The surface that this nanobody covers is formed by helices and neighbouring loops of a LuxR family transcriptional regulator from Nocardioides. All structures and outcomes here are computed rather than measured, with each change in binding reflecting how a structure prediction model judges that variant's interface.

The target sequence is: MSSNGVASLAPSLVNSPAGSPGFGEVQPPGVTVADTDLVLLSCLADGATLHEVARRLHISHRTASRRLSEICASLGVSRPIQAVAWAARRGLI

The starting nanobody is: QVQLQESGGGLVQPGGSLRLSCAASGDRDNILYIGWYRQSPGKQRELVATITADDYKAHVYSVKGRFTISRENAKNAWYLQMNSLKPEDTGVYYCHASTLKGEQSWGQGTQVTVSS

The two are predicted to dock like this:
């Protein structure tokens, strides 16, 4: 149950659990960012709410929140704005 | 199942333009997103741009202002308009579709070469 290690063993951005349609499935070898991740981060950078992101991706708000948490964990940050800033600095968005 | 076929690649001079097309067939009405990816020699395949079913467009920073993803109104084709091309844009460009059922499809790729 307690899988809450503080170590930075976070997987890459593309290492999502299988789940919702069109979300989280592994990309072909050599792809590090999923289409849905680009939409999620770009929408947040544009000032959209997580509800608007979820509607656009045709997923539940809970699924969108989980994915954002996974992205934050994989980047070693705790707040969504930090993930958006990281993506912008690295030339993702 | 969705089948995708890219076209429109070729050899172009720096500063030139190309328009890539992605034609979809089969079960295309369930497409939620289309993404354009590229793979340069010796590098991993990288996302370039994506468009959702409700026409939200997102582009990676390196192509913003130069590339524009778009969709044909009838959902038969998607496009990547590439302007102000640079040698670093050279690579194989792939169209990728994700469907409502979670299925994913790739085209076979089209070569883009930007060289003097």
């Amino acid at each position: 149950m307690s899988s809450n290690g503080v170590a930075s063993l976070a997987p890459s951005l593309v290492n999502s659990p299988a789940g919702s349609p069109g979300f989280g499935e592994v990309q072909p070898p050599g792809v590090t960012v999923a289409d849905t991740d680009l939409v999620l981060l770009s929408c947040l950078a544009d000032g959209a709410t997580l509800h608007e992101v979820a509607r656009r991706l045709h997923i539940s708000h809970r699924t969108a929140s989980r994915r954002l948490s996974e992205i934050c964990a994989s980047l070693g940050v705790s707040r969504p704005i930090q993930a958006v800033a990281w993506a912008a600095r690295r030339g993702l968005i | 199942q969705v089948q995708l076929q890219e076209s429109g690649g070729g050899l172009v001079q720096p500063g030139g333009s190309l328009r890539l097309s992605c034609a979809a067939s089969g079960d295309r009405d369930n497409i939620l997103y289309i993404g354009w990816y590229r793979q340069s020699p010796g590098k991993q395949r990288e996302l370039v741009a994506t468009i959702t079913a409700d026409d939200y467009k997102a582009h990676v920073y390196s192509v913003k202002g130069r590339f524009t993803i778009s969709r044909e109104n009838a959902k038969n084709a998607w496009y990547l308009q590439m302007n102000s091309l640079k040698p670093e844009d050279t690579g194989v460009y792939y169209c990728h579709a994700s469907t409502l059922k979670g299925e994913q499809s790739w085209g076979q790729g089209t070569q883009v070469t930007v060289s003097s």

Residues are numbered sequentially along each chain, not by an antibody scheme.

The first round makes Y56S and A58P in CDR2 of the starting design, which has no reliable pose from which to read contacts. For this variant, the predicted affinity declines. It too lacks a settled pose, so contacts offer no explanation, and the start remains the running best.

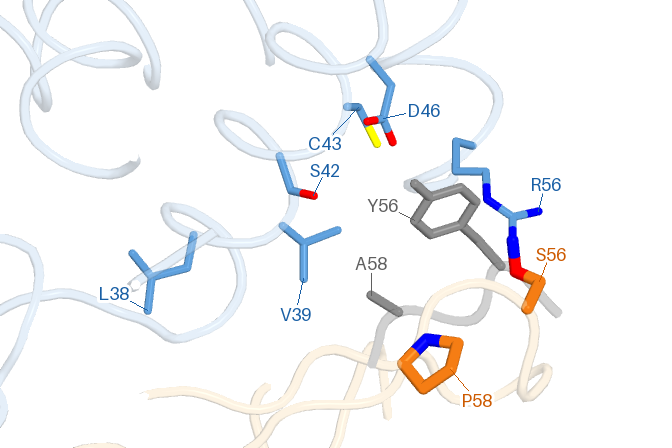
Y56S and A58P are shown with target Leu38, Val39, Ser42, Cys43, Asp46 and Arg56, with old side chains gray, new ones orange and target residues blue. The close-ups each come from a single predicted structure, whose polar contacts are dashed; the discussion ignores those that don't recur across predictions.

The second round pairs T52K with Y56L, again at CDR2 positions whose partners are unknown. This variant is predicted to bind less tightly than the running best. Its placement stays uncertain, and both edits are dropped.

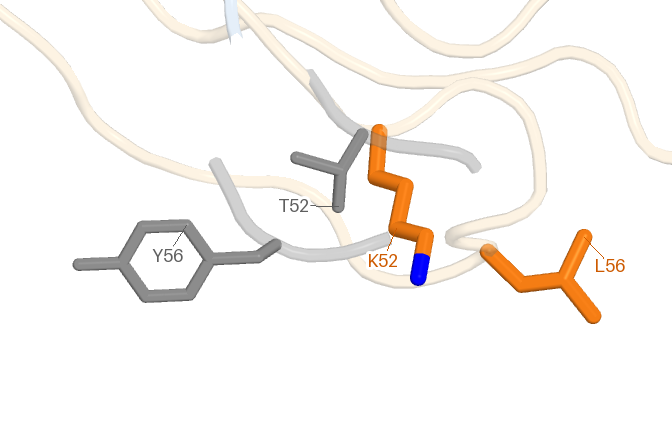
T52K and Y56L are shown with the old binder laid onto the new pose.

In the third round, Y33V replaces a CDR1 tyrosine that has no defined contacts. The mutant is expected to bind far more avidly and becomes the running best. A clear pose emerges, with binder Val33 against target Asp35 and Thr36. A compact aliphatic side chain probably lets the nanobody approach this helix where the tyrosine ring was too bulky.

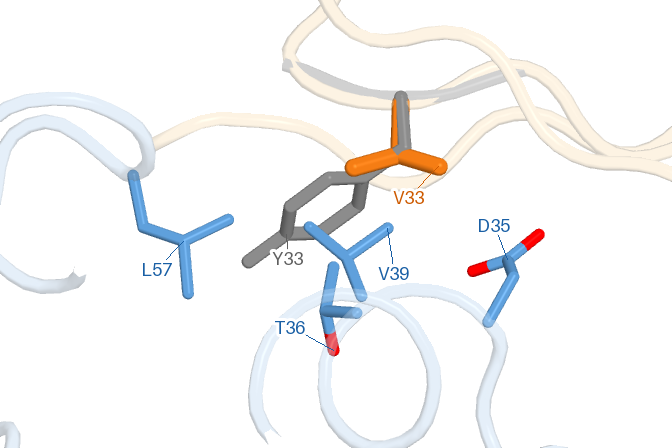
Y33V is shown with target Asp35, Thr36, Val39 and Leu57.

The fourth round, T52Q, alters a binder threonine lying against target Val39 and Arg56. Predicted affinity falls sharply, and the edit is discarded. The pose is no longer reliable, suggesting that the longer glutamine does not fit the space threonine occupies.

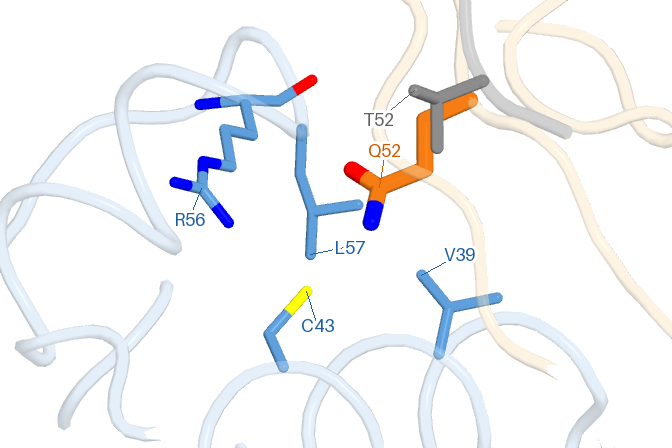
T52Q is shown with target Val39, Cys43, Arg56 and Leu57.

The fifth round combines V33L and I34L. Binder Val33 touches target Asp35 and Thr36, while its neighbour Ile34 has no consistent partner. The variant is predicted to bind more tightly, and both edits are carried forward. Leu33 now also reaches target Leu57, whereas Leu34 still makes no lasting contact. The nanobody shifts, bringing its Ala58 against target Leu38 and trading hydrogen bonds to target Asp35 and Ser42 for a backbone bond to Leu92. The added hydrophobic reach may help, although this round does not separate the edits.

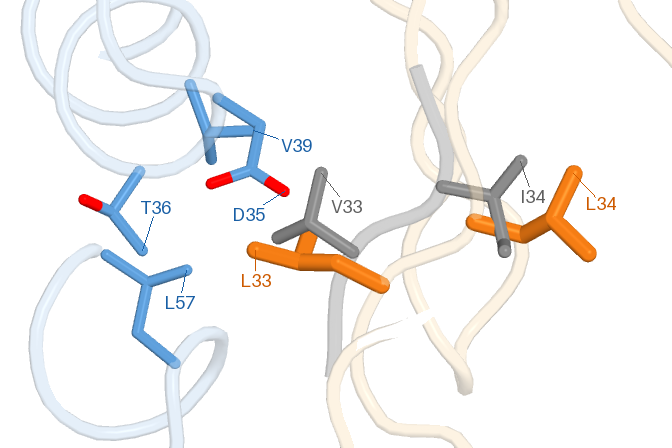
V33L and I34L are shown with target Asp35, Thr36, Val39 and Leu57.

The sixth round makes L33T and Y56G. Binder Leu33 meets target Asp35, Thr36 and Leu57. Binder Tyr56 lies across target Val39, Ser42, Cys43 and Arg56, hydrogen bonding to Asp46 and to the backbone of Ser42 and Cys43. The mutant is expected to bind far less avidly and is set aside. It cannot be placed reliably, plausibly because glycine removes both ring and hydroxyl, though the more polar Thr33 may contribute.

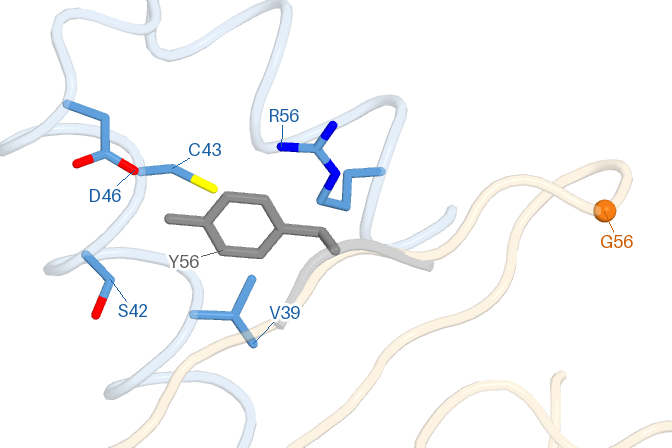
Y56G is shown on the earlier pose with target Val39, Ser42, Cys43, Asp46 and Arg56.

In the seventh round, L33K changes the same leucine and H96R replaces a CDR3 histidine that grazes target Asp35. Computed affinity drops steeply, and neither edit is kept. No dependable pose remains. Positive charges might seem suited to an aspartate, but these long side chains may crowd the site or become buried without compensation.

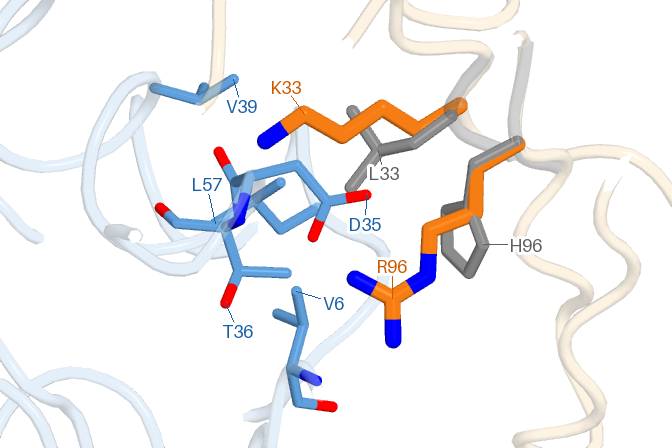
L33K and H96R are shown on the earlier pose with target Asp35, Thr36, Val39 and Leu57.

The eighth round, T52H, returns to the binder threonine beside target Val39 and Arg56. This variant is predicted to bind much less tightly and is rejected. As with glutamine, the pose becomes uncertain, which supports the inference that there is little room here.

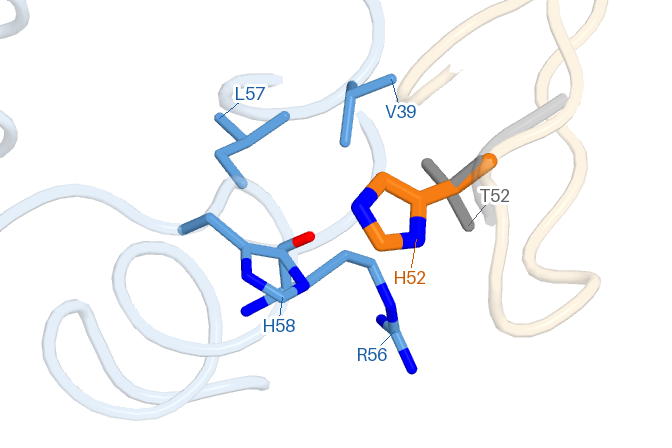
T52H is shown on the earlier pose with target Val39, Arg56, Leu57 and His58.

The ninth round, D54S, replaces a CDR2 aspartate that forms a salt bridge with target Arg56. The mutant is expected to bind far less avidly, so aspartate stays. The model finds no settled arrangement, probably because a short, neutral serine cannot supply the charge pairing that helps locate the loop.

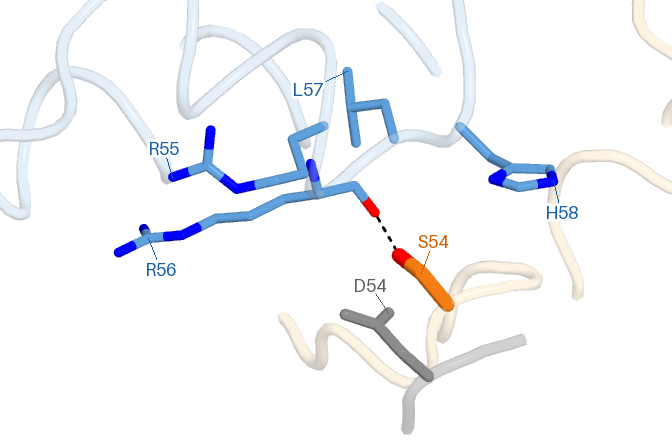
D54S is shown with target Arg55, Arg56, Leu57 and His58.

The tenth round makes L100Y and Q104K in CDR3, where Leu100 touches target His58 and binder Gln104 has no regular partner. Predicted affinity improves, and both edits join the running best. The pose adjusts, with Tyr100 still against the histidine and Lys104 lacking a steady contact. An aromatic ring may suit the imidazole better than leucine does, but the contacts do not establish which edit helps.

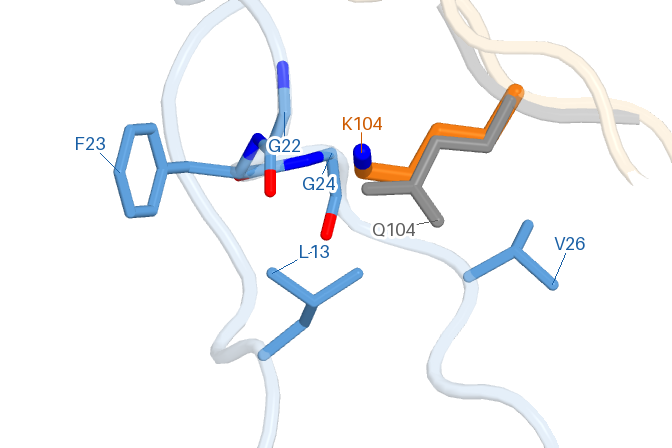
Q104K is shown on the new pose with target Leu13, Gly22, Phe23, Gly24 and Val26.

In the eleventh round, L33V shortens the binder leucine that now touches target Asp35 and Leu57. The variant is predicted to bind less tightly and is not retained. Valine meets target Asp35, Thr36 and Val39 but not Leu57. As the pose moves, binder Tyr61 leaves target Ile93 and switches its backbone hydrogen bond from Leu92 to Gly91. The lost hydrophobic contacts may account for the decline.

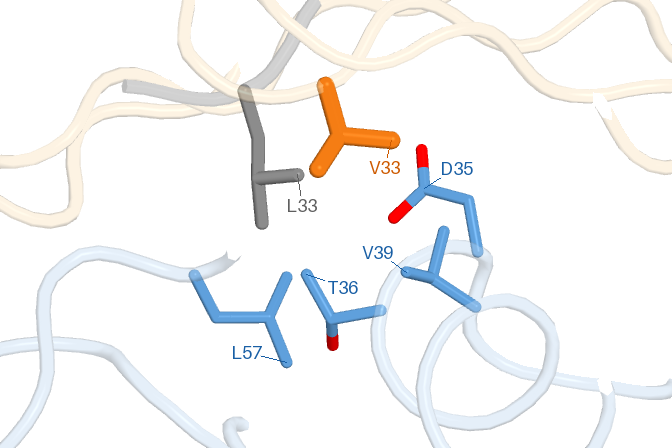
L33V is shown with target Asp35, Thr36, Val39 and Leu57.

The twelfth round combines T50S and G102P. Binder Thr50 rests against target Asp35, while binder Gly102 has no persistent contact. The mutant is expected to bind far less avidly and is discarded. Its pose is unresolved, which could reflect either the missing threonine methyl group or proline's restriction of the CDR3 backbone.

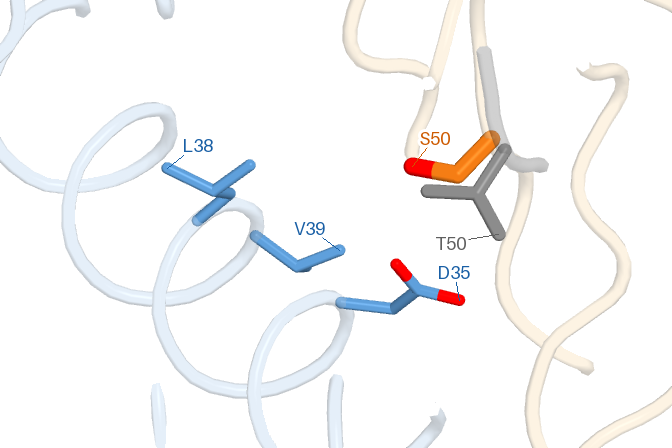
T50S is shown with target Asp35, Leu38 and Val39.

The thirteenth round makes Y100F, at the binder tyrosine touching target His58, and K101R, at a lysine without a stable partner. Predicted affinity holds about steady, and the running best is unchanged. Phe100 keeps the histidine contact despite a shift in pose, suggesting that the tyrosine hydroxyl contributes little.

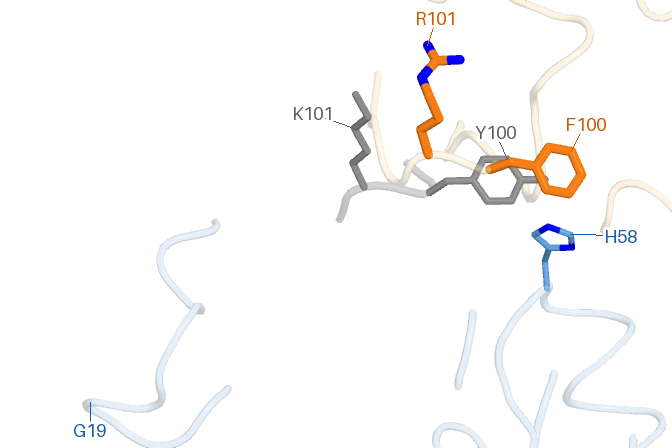
Y100F and K101R are shown with target Gly19 and His58.

The fourteenth round pairs L33V with A58V. Binder Leu33 contacts target Asp35 and Leu57, and binder Ala58 contacts target Leu38. This variant is predicted to bind more tightly and becomes the running best. Val33 sits against target Asp35 and Thr36, while Val58 spans target Leu38 and Ser42. In the altered pose, framework Tyr37 hydrogen bonds to the side chain and backbone of target Asp35, although binder Thr50 leaves that residue and binder Tyr61 loses its hold on target Leu92 and Ile93. Because L33V alone is unfavorable in the same background, the gain points to A58V, whose larger side chain probably fills space along the helix, perhaps in cooperation with Val33.

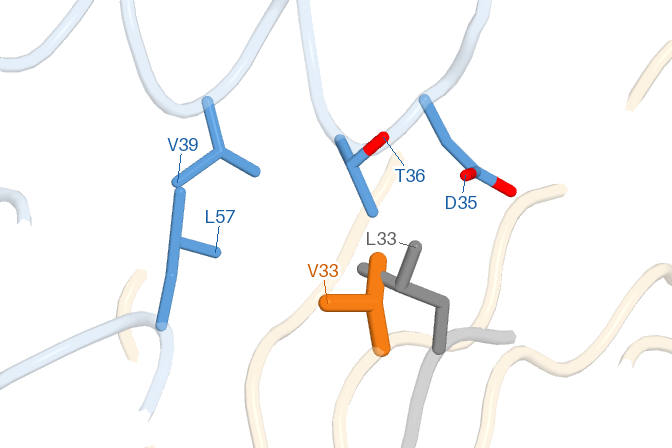
L33V is shown beside target Asp35, Thr36, Val39 and Leu57.

The fifteenth round makes L34Y and S98P. Binder Leu34 and Ser98 both brush target Asp35, and the serine also grazes Thr36. The mutant is expected to bind far less avidly and is dropped. Pro98 settles against target Asp35, Tyr34 has no steady partner, and binder Leu32 moves from target Leu57 to Thr36 as the pose changes. Either the bulky ring or the rigid proline may distort the binding loops.

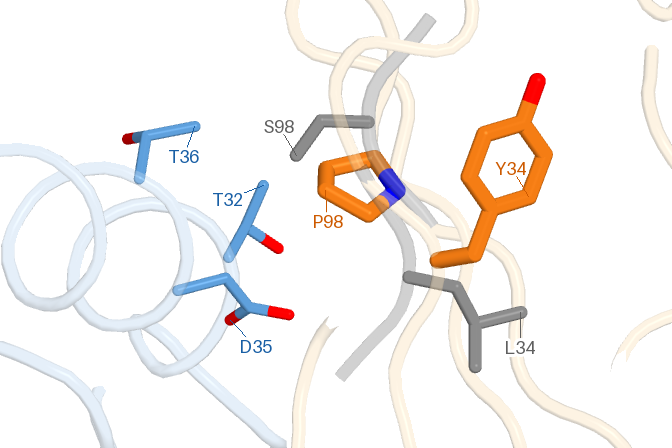
L34Y and S98P are shown with target Thr32, Asp35 and Thr36.

In the sixteenth round, T52V changes the binder threonine against target Val39 and Arg56, and S98T changes the serine skimming target Asp35 and Thr36. Modelled affinity declines greatly, and neither edit is kept. Val52 retains target Val39 but exchanges Arg56 for Leu57, while Thr98 meets target Thr36. Valine is close to threonine in shape, so the hydroxyl at position 52 may matter as well as size, though S98T could also be responsible.

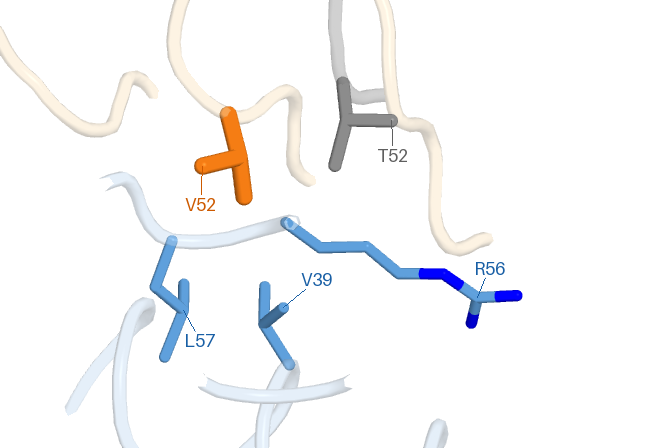
T52V is shown with target Val39, Arg56 and Leu57.

The seventeenth round combines L34Q and Y56F. Binder Leu34 lightly touches target Asp35, while binder Tyr56 lies over target Val39 and Arg56 and hydrogen bonds with Ser42, Cys43 and Asp46. The variant is predicted to bind much less tightly and is rejected. It has no reliable pose. Phenylalanine keeps the ring but lacks the hydroxyl, a likely cost, although a polar Gln34 might also unsettle the nanobody.

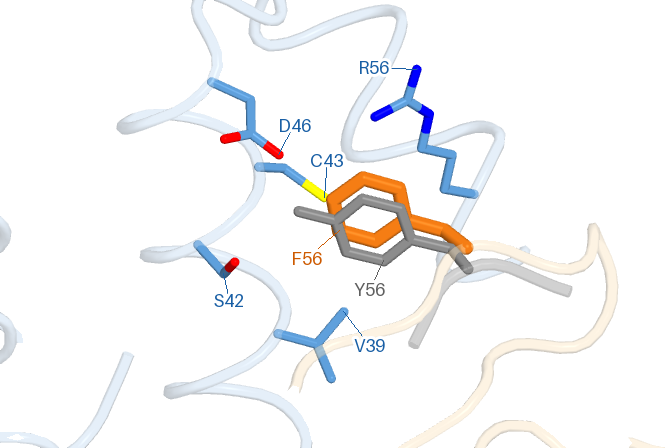
Y56F is shown with target Val39, Ser42, Cys43, Asp46 and Arg56.

The nanobody's Asp54 pairs with target Arg56 and its Tyr100 rests against target His58, and the eighteenth round changes both through D54T and Y100R. The mutant is expected to bind far less avidly and is set aside. Thr54 contacts target His58 instead, which Arg100 only grazes, while binder Thr52 and Leu32 lose target Arg56 and Leu57, respectively. Loss of the salt bridge is a plausible cause, consistent with D54S, but the new arginine may add to it.

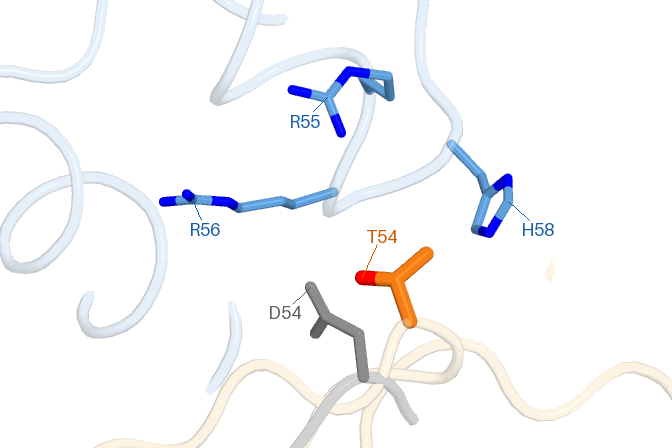
D54T is shown with target Arg55, Arg56 and His58.

The nineteenth round makes Y56L and H96Y. Binder Tyr56 hydrogen bonds with target Ser42, Cys43 and Asp46, and binder His96 now does so with target Asp35. Predicted affinity falls sharply, leaving the running best in place. The variant cannot be positioned with confidence, perhaps because leucine offers no side-chain hydrogen bonds and the larger Tyr96 crowds the aspartate.

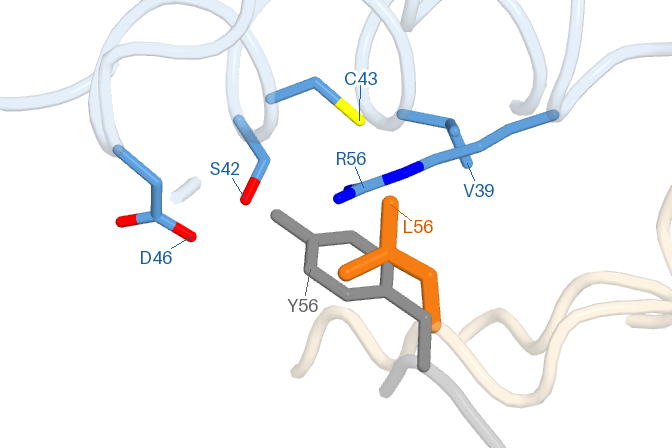
Y56L is shown with target Val39, Ser42, Cys43, Asp46 and Arg56.

The overall best design comes from the fourteenth round and carries Y33V, I34L, A58V, L100Y and Q104K. It has a confidently modelled interface and is predicted to bind far better than the start.

Its sequence is: QVQLQESGGGLVQPGGSLRLSCAASGDRDNILVLGWYRQSPGKQRELVATITADDYKVHVYSVKGRFTISRENAKNAWYLQMNSLKPEDTGVYYCHASTYKGEKSWGQGTQVTVSS

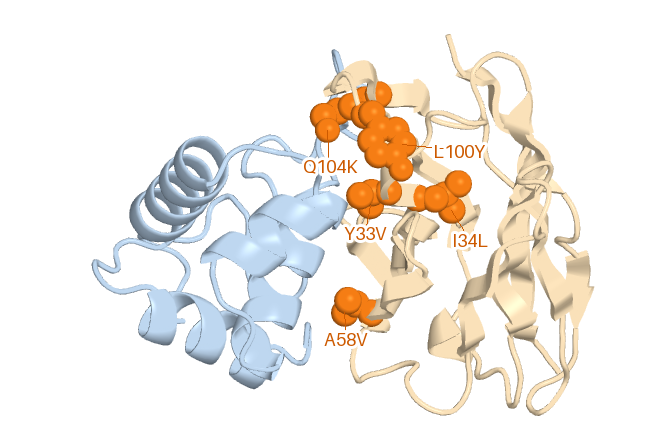
The whole final complex is shown with the target pale blue, the binder pale orange and side chains that differ from the start as orange spheres.

Against this target, the predictions favor a CDR2 with precise polar chemistry: a small threonine at position 52 beside target Val39 and Arg56, an aspartate at 54 to pair with that arginine, and a tyrosine at 56 to hydrogen bond with target Ser42, Cys43 and Asp46. The evidence is most direct for binder positions 52 and 54, since 56 changes only alongside other edits. Modest aliphatic side chains suit binder positions 33 and 58, with leucine preferred at 33 when 58 is alanine, and valine at both giving the best combination tried. Either tyrosine or phenylalanine appears to serve at 100, against target His58. Binder Tyr37 and His96 supply hydrogen bonds to target Asp35, binder Leu32 covers target Leu57 and His58, and framework residues meet the flanking loops.

The predictions argue against tyrosine at binder position 33, larger side chains at 52 and loss of the negative charge at 54. With less certainty, because the edits come in pairs, they also disfavor replacing Tyr56, placing long basic side chains beside target Asp35, and introducing proline into the binding loops.